The target is a bacterial acyl carrier protein, a small protein that carries growing acyl chains between enzymes. The site is mostly helical, with adjoining loops, and mixes nonpolar side chains with many acidic ones.

Target sequence: MERLLEIVNDMFEESGRQPIDSLENSMHLRDDLNMDSLMLAELTVRIEAEYEVDIFENGIVQTIGEIISRIEGK

The starting design is a minibinder of 84 residues: SMTLLDKIHFYVKEFVRNVKVSPKNRERLLRLSDTNLGIAQVLGEPVDHYKVVGIIRKAFEDLGISQEDTDKGVAEMEKIVDAN

Structure prediction before any mutation:
């Protein structure tokens, strides 16, 4: 969770957004974190580089908890 | 007619097929390119094409393409964007 928060906040800062204090499993990538298509694309690149997992390969994930499940289910 | 995203995507796939990179990372780059194009198409959002090139640069660097080859690929993508 903490490393994923660092990844998300790095992306936010590069986009001119304020960092957030924490991630929760129930947070939605689009609705709660307001990620657009470019941020989702960058997120997939960073997660593949870090964890060797393509989180969208087997379907659309919507929440932080789903991302963690994909990372852990390798 | 091909969109600018389609032109960038076509270029990236040809570049990745030919660049010096491990077979494992070549496959990852090709799959990420397809995934990222699909996300942009499904969401239908206006796209800053220079930001797209920046994301691709990050992918090249993270997955083991040399700095020299990364710079060449990025420069060509920037030319594609500039010609629009």
């Amino acid at each position: 969770m903490e490393r994923l928060l660092e990844i998300v906040n790095d992306m936010f800062e590069e986009s001119g957004r304020q960092p957030i204090d924490s991630l929760e499993n129930s947070m939605h990538l689009r609705d709660d974190l307001n990620m657009d298509s470019l941020m989702l694309a960058e997120l997939t690149v960073r997660i593949e580089a870090e964890y060797e997992v393509d989180i969208f390969e087997n379907g659309i994930v919507q929440t932080i908890g789903e991302i963690i499940s994909r990372i852990e289910g390798k | 007619s091909m969109t600018l995203l389609d032109k960038i995507h076509f270029y990236v796939k040809e570049f990745v097929r030919n660049v010096k990179v491990s077979p494992k990372n070549r496959e990852r780059l090709l799959r990420l390119s397809d995934t990222n194009l699909g996300i942009a198409q499904v969401l239908g959002e206006p796209v800053d094409h220079y930001k797209v090139v920046g994301i691709i640069r990050k992918a090249f660097e993270d997955l083991g393409i040399s700095q020299e080859d990364t710079d060449k690929g990025v420069a060509e993508m920037e030319k594609i964007v500039d010609a629009n």

On the target, L38, L40, A41, V45, A49, F56 and I60 supply the site's nonpolar surface, while D36, E42, E48, E52, D54 and E57 supply its negative charge. S37, T44, R30 and R46 complete it. All structures and binding outcomes here come from a computer model, and none has been measured in an experiment. Each step makes one substitution in the template, meaning the best binder so far, and is judged against it.

Q: Binder D48, in a loop, only grazes target L38. Does D48T reduce the binder's affinity for the target?

A: Yes, it is predicted to reduce it. The variant cannot be placed reliably on the target, and so faint an original contact does not explain the loss.

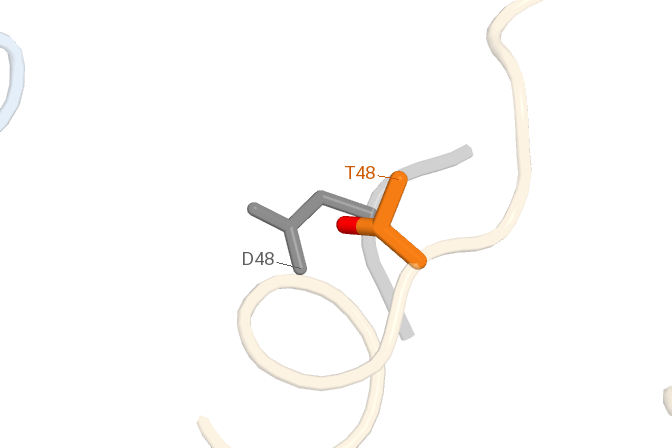
D48T laid onto the template's pose, with the old side chain gray and the new one orange; target residues, blue in close-ups, are too distant to be drawn here. Only one of the repeated predictions is pictured each time, with dashes for its possible hydrogen bonds; the description keeps to bonds found in a majority of the models.

Q: D48L puts a nonpolar side chain at the same spot on the edge of target L38. Is this variant affinity-enhancing, affinity-reducing or neutral?

A: Affinity-reducing, by prediction, with no dependable binding geometry. Since threonine and leucine both fall short, aspartate may help shape the binder's loop, as it often does in turns.

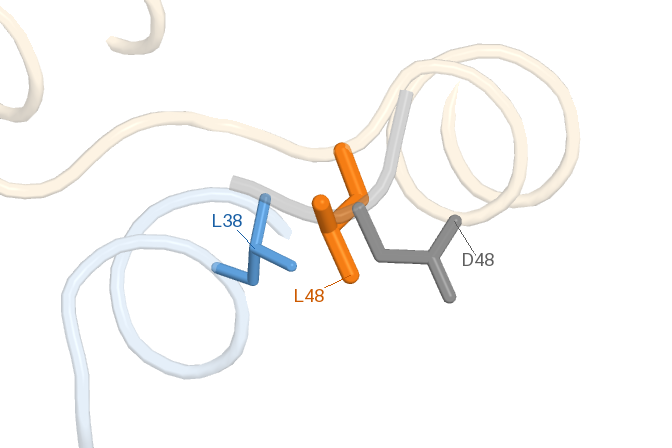
D48L laid onto the template's pose, beside target L38.

Q: Binder R28, in helix 2, lies against target E48 and E52, forming a salt bridge with E48 and a hydrogen bond to its backbone. Is binding worse or better with R28T?

A: Worse, as modelled, and the binder's placement becomes uncertain. Threonine is short and uncharged, so it probably cannot replace either polar link.

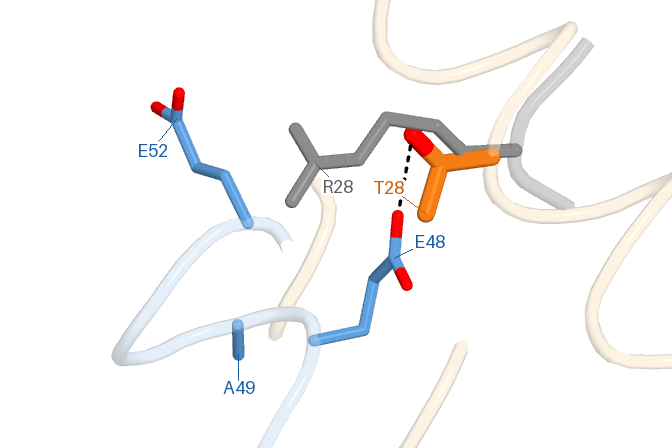
R28T with target E48, A49 and E52.

Q: Binder A59, in helix 3, rests on target V45. Should I prioritize A59E when choosing which binders to make?

A: No, deprioritize it; predicted binding falls. No trustworthy complex emerges. A likely reason is that glutamate brings bulk and charge into a close nonpolar contact suited to a methyl group.

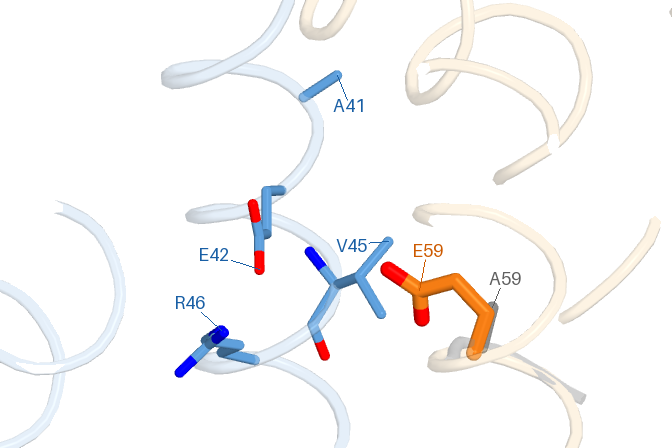
A59E laid onto the template's pose, with target A41, E42, V45 and R46.

Q: Binder L32, in helix 2, sits against target T44 and E48. Does the L32Q variant bind less well than the template?

A: Yes, it is expected to bind less well, and its contacts are too uncertain to read. Leucine probably covers the hydrocarbon portions of those polar target residues, where glutamine would pay a price for shedding water.

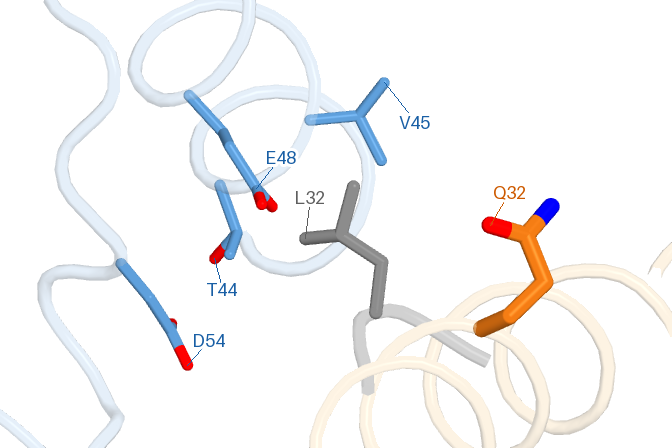
L32Q with target T44, V45, E48 and D54.

Q: R28N replaces the binder arginine that reaches target E48 and E52 with a small amide. Does it reduce affinity?

A: Yes, computed affinity drops, and the model settles on no clear arrangement. Asparagine can donate hydrogen bonds, but that seems insufficient without arginine's length and charge.

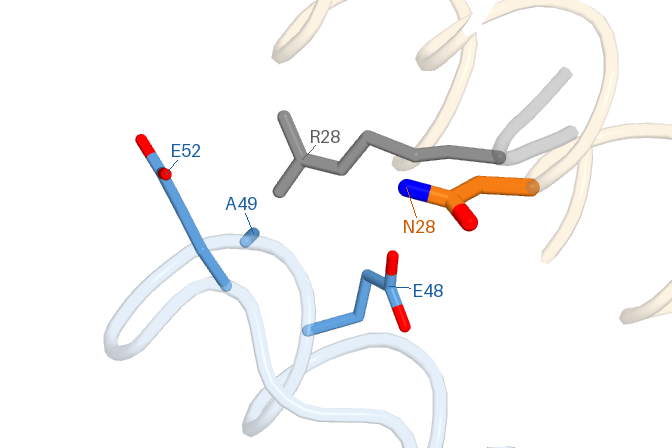
R28N laid onto the template's pose, with target E48, A49 and E52.

Q: Binder L43, late in helix 2, touches target R30 and S37. Is binding worse or better with L43I?

A: Worse in the prediction, with the docking left in doubt. Isoleucine matches leucine in size but branches closer to the backbone, which may suit both the helix and this contact less well.

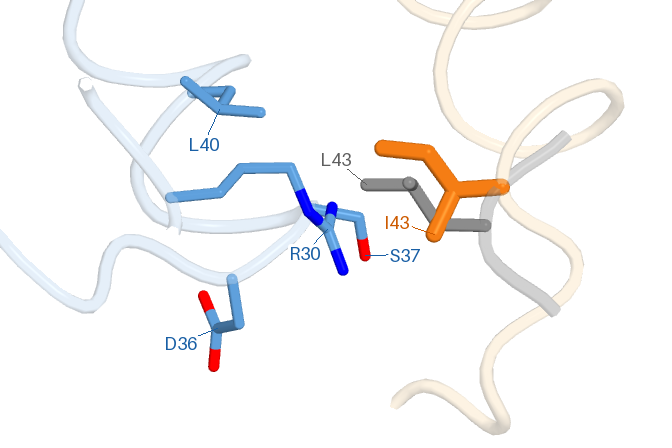
L43I with target R30, D36, S37 and L40.

Q: R28E reverses the charge of the binder residue that pairs with target E48 and leans on E52. Should I prioritize it?

A: No; modelled binding falls, and no reliable interface remains to inspect. Glutamate cannot keep the salt bridge and is probably repelled by the acidic patch.

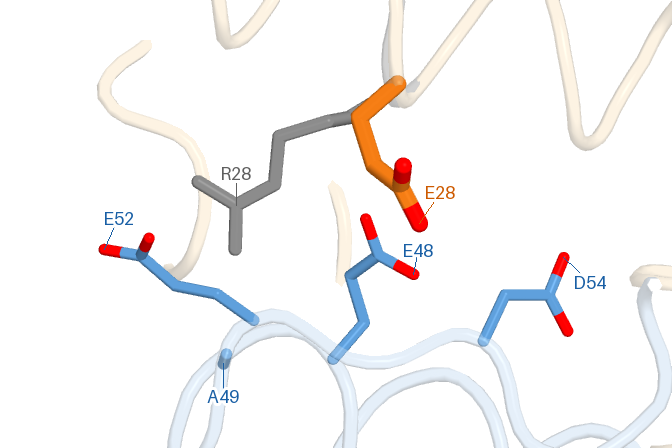
R28E laid onto the template's pose, with target E48, A49, E52 and D54.

Q: Binder R31, in helix 2, forms salt bridges with target E48 and E57. Does the R31V variant bind less well than the template?

A: Yes, less well by prediction, and its position on the target is unresolved. Valine has neither charge nor reach, so losing those ion pairs is the likely cause.

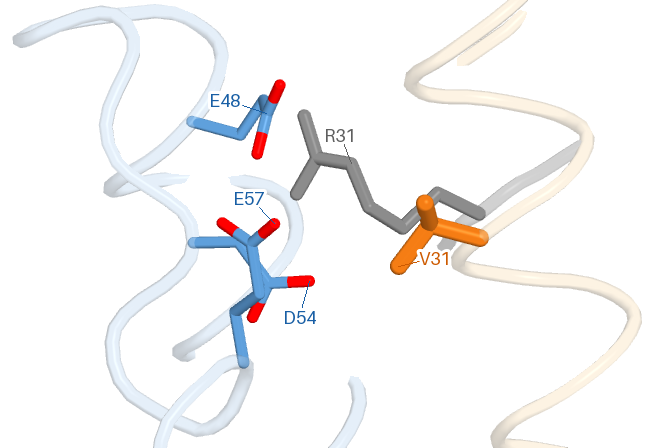
R31V laid onto the template's pose, with target E48, D54 and E57.

Q: R28Y keeps a large side chain where the binder meets target E48 and E52. Does it reduce affinity?

A: Yes, predicted affinity declines, again without a convincing complex. Threonine, asparagine, glutamate and tyrosine all do worse here, suggesting that this position needs a long, positively charged side chain.

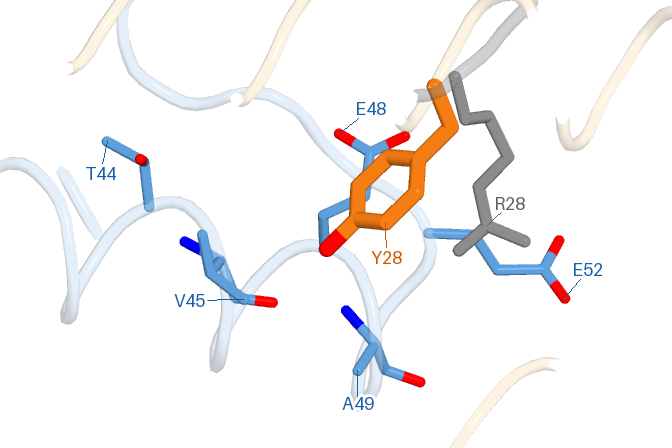
R28Y laid onto the template's pose, with target T44, V45, E48, A49 and E52.

Q: Binder K24, in helix 2, makes a salt bridge with target E52. Is K24Q affinity-enhancing, affinity-reducing or neutral?

A: Affinity-reducing, as computed, and the variant has no assured placement. Glutamine retains much of lysine's length, which points to charge as the missing feature. The starting design is still the template.

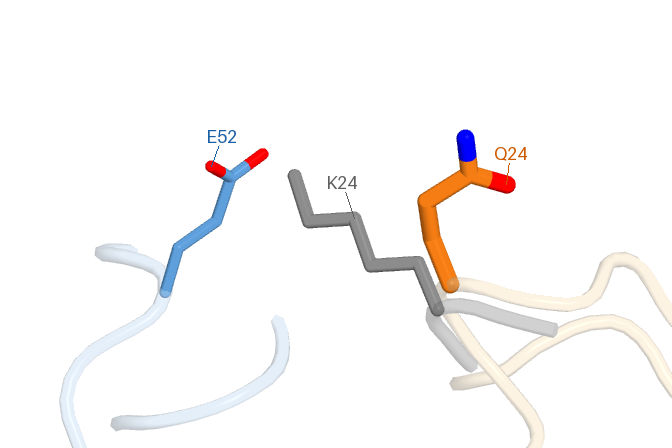
K24Q with target E52.

Q: Binder K58, in helix 3, lies alongside target R46. Is binding worse or better with K58L?

A: Better, according to the prediction. L58 keeps the contact with target R46 and adds V45, while binder I39 picks up target L40. Leucine probably helps by removing a positive charge from beside an arginine and covering more nonpolar surface. K58L is carried into the template.

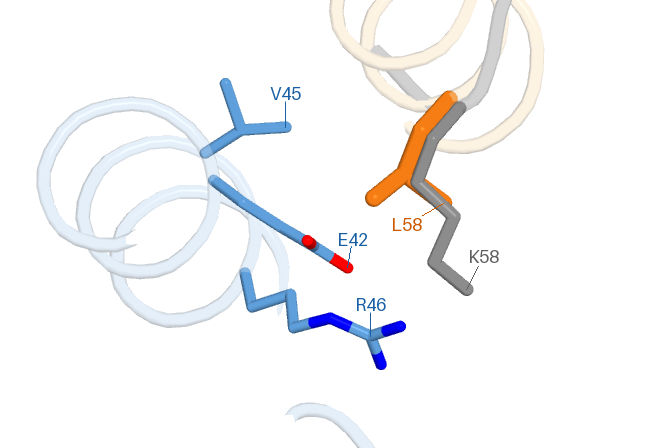
K58L with target E42, V45 and R46.

Q: Binder A40, in helix 2, has no consistent contact with the target. Should I prioritize A40Y?

A: Yes, prioritize it; predicted binding rises greatly. Y40 spreads across target S37, L38 and A41, and farther away binder L63 comes into contact with target A49. The ring appears to fill space that alanine leaves empty, perhaps seating the whole binder more snugly. A40Y joins K58L in the template.

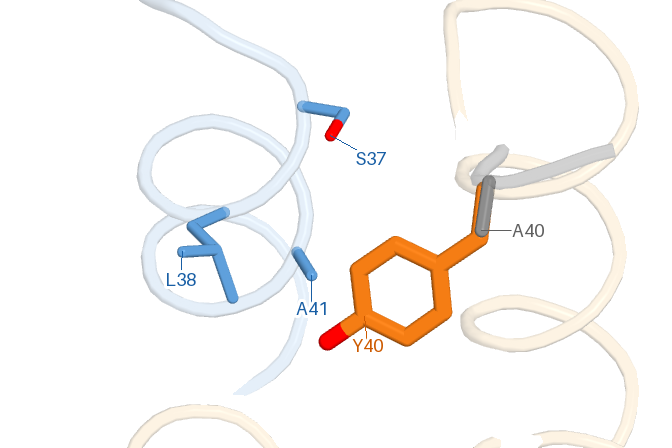
A40Y with target S37, L38 and A41.

Q: Binder N36, in helix 2, sits against target A41. Does the N36M variant bind less well than the template?

A: Yes, far less well in the model. M36 still touches target A41, but binder L63 loses target A49. The longer side chain may disturb the fit between the helices, although this small change in contacts hardly explains so large a drop. N36 stays.

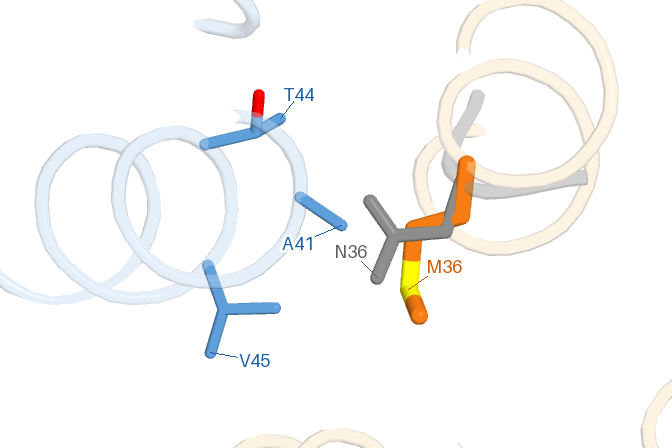
N36M with target A41, T44 and V45.

Q: Binder L58 covers target V45 and R46. Does L58F reduce affinity?

A: Yes, it lowers predicted affinity. F58 meets the same target residues and binder I55 gains target V45, but binder L63 parts from target A49. With leucine ahead of both lysine and phenylalanine, the position seems to prefer a nonpolar side chain of moderate size. The template keeps L58.

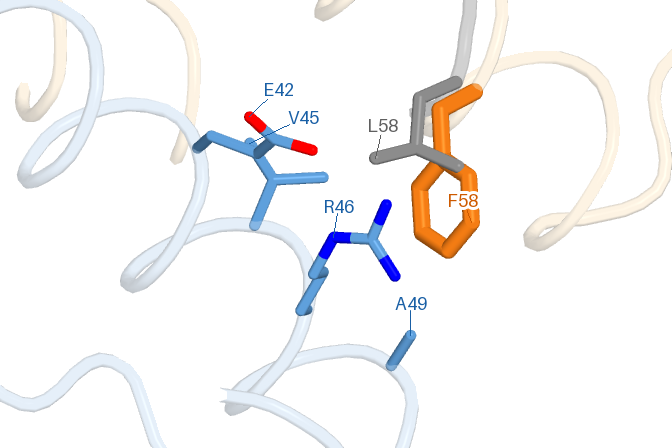
L58F with target E42, V45, R46 and A49.

Q: Binder D62, in helix 3, touches target A49. Is D62K affinity-enhancing, affinity-reducing or neutral?

A: Affinity-enhancing, as modelled. K62 also touches target A49 and forms no new salt bridge, so the contacts alone do not account for the gain. Swapping negative charge for positive may improve longer-range attraction to this acidic target. D62K is added to the template.

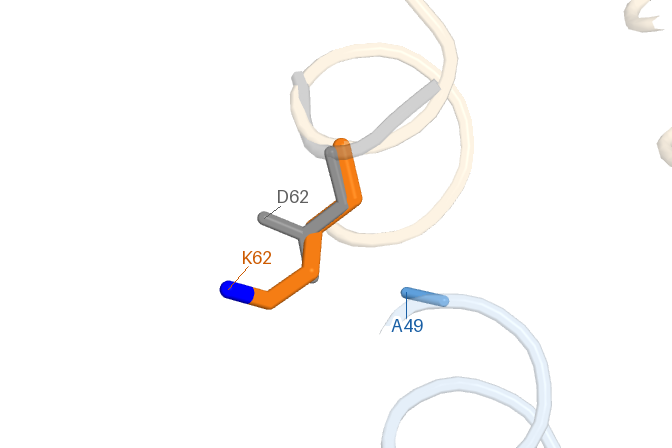
D62K with target A49.

Q: Binder I55, in helix 3, nestles against target L38, A41 and E42. Is binding worse or better with I55V?

A: Neither; predicted binding is about unchanged. V55 keeps target A41 and E42 but no longer reaches L38. That contact may be dispensable because other binder residues, including Y40, also cover target L38. The template retains I55.

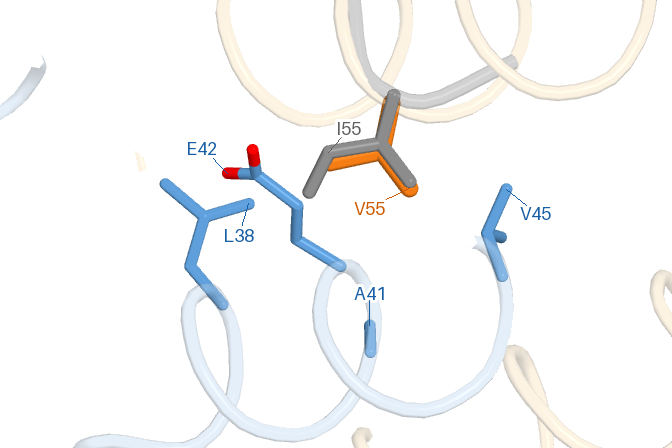
I55V with target L38, A41, E42 and V45.

Q: Binder V42, in helix 2, leans on target I60. Should I prioritize V42A?

A: There is no particular reason to; computed binding stays about the same. The alanine only brushes target I60, suggesting that valine's fuller contact contributes little. The substitution is not carried forward.

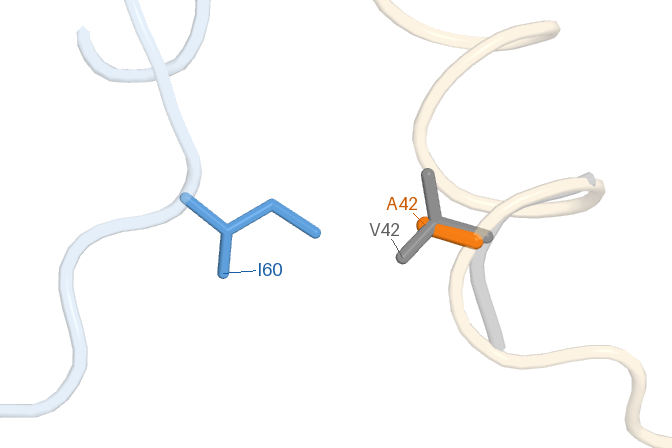
V42A with target I60.

Q: Binder H9, in helix 1, makes no lasting contact with the target. Does the H9F variant bind less well than the template?

A: No, it is expected to bind about as well. F9 likewise stays out of the interface, which probably explains the lack of effect. H9 remains.

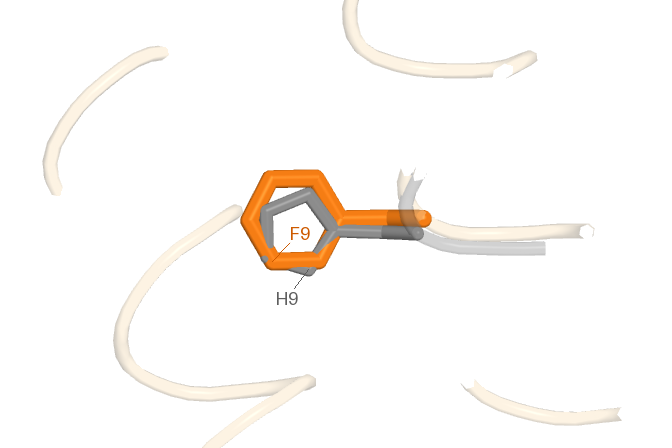
H9F, with no target residue near enough to be drawn.

The best design overall carries A40Y, K58L and D62K. It is predicted to bind far better than the starting design, and its interface is modelled with confidence.

Final sequence: SMTLLDKIHFYVKEFVRNVKVSPKNRERLLRLSDTNLGIYQVLGEPVDHYKVVGIIRLAFEKLGISQEDTDKGVAEMEKIVDAN

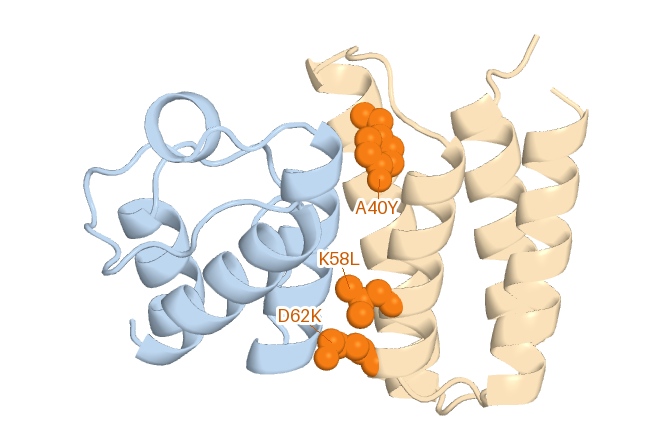
The whole final complex, with the target pale blue, the binder pale orange and the side chains that differ from the start as orange spheres.

Against this target, the predictions favor long, positively charged side chains along binder helix 2. In the final complex, binder K24 pairs with target E52, R28 with target E48 and E52, and R31 with target E57. Every tested removal of these charges lowers predicted binding. Those steps use the starting design, where even mild changes unsettle the complex, so they do not reveal which charge matters most. Lysine is also favored over aspartate at binder position 62.

Over the target stretch from S37 to A49, the predictions favor closely fitted, largely nonpolar side chains. On the binder, tyrosine at 40 brings the largest gain, leucine is preferred at 32, 43 and 58, and alanine suits 59. Position 36 does far better with compact asparagine than with methionine. Binder T35, I39 and E45 also contact the target but are untested, while 42 and 55 tolerate a somewhat smaller nonpolar residue.

The predictions argue against acidic side chains at binder positions 28, 59 and 62, added bulk at 36, an aromatic ring at 58, and threonine or leucine in place of the loop's D48. Extra size appears to pay where it reaches new target surface, as at 40, and to cost where the fit is already close.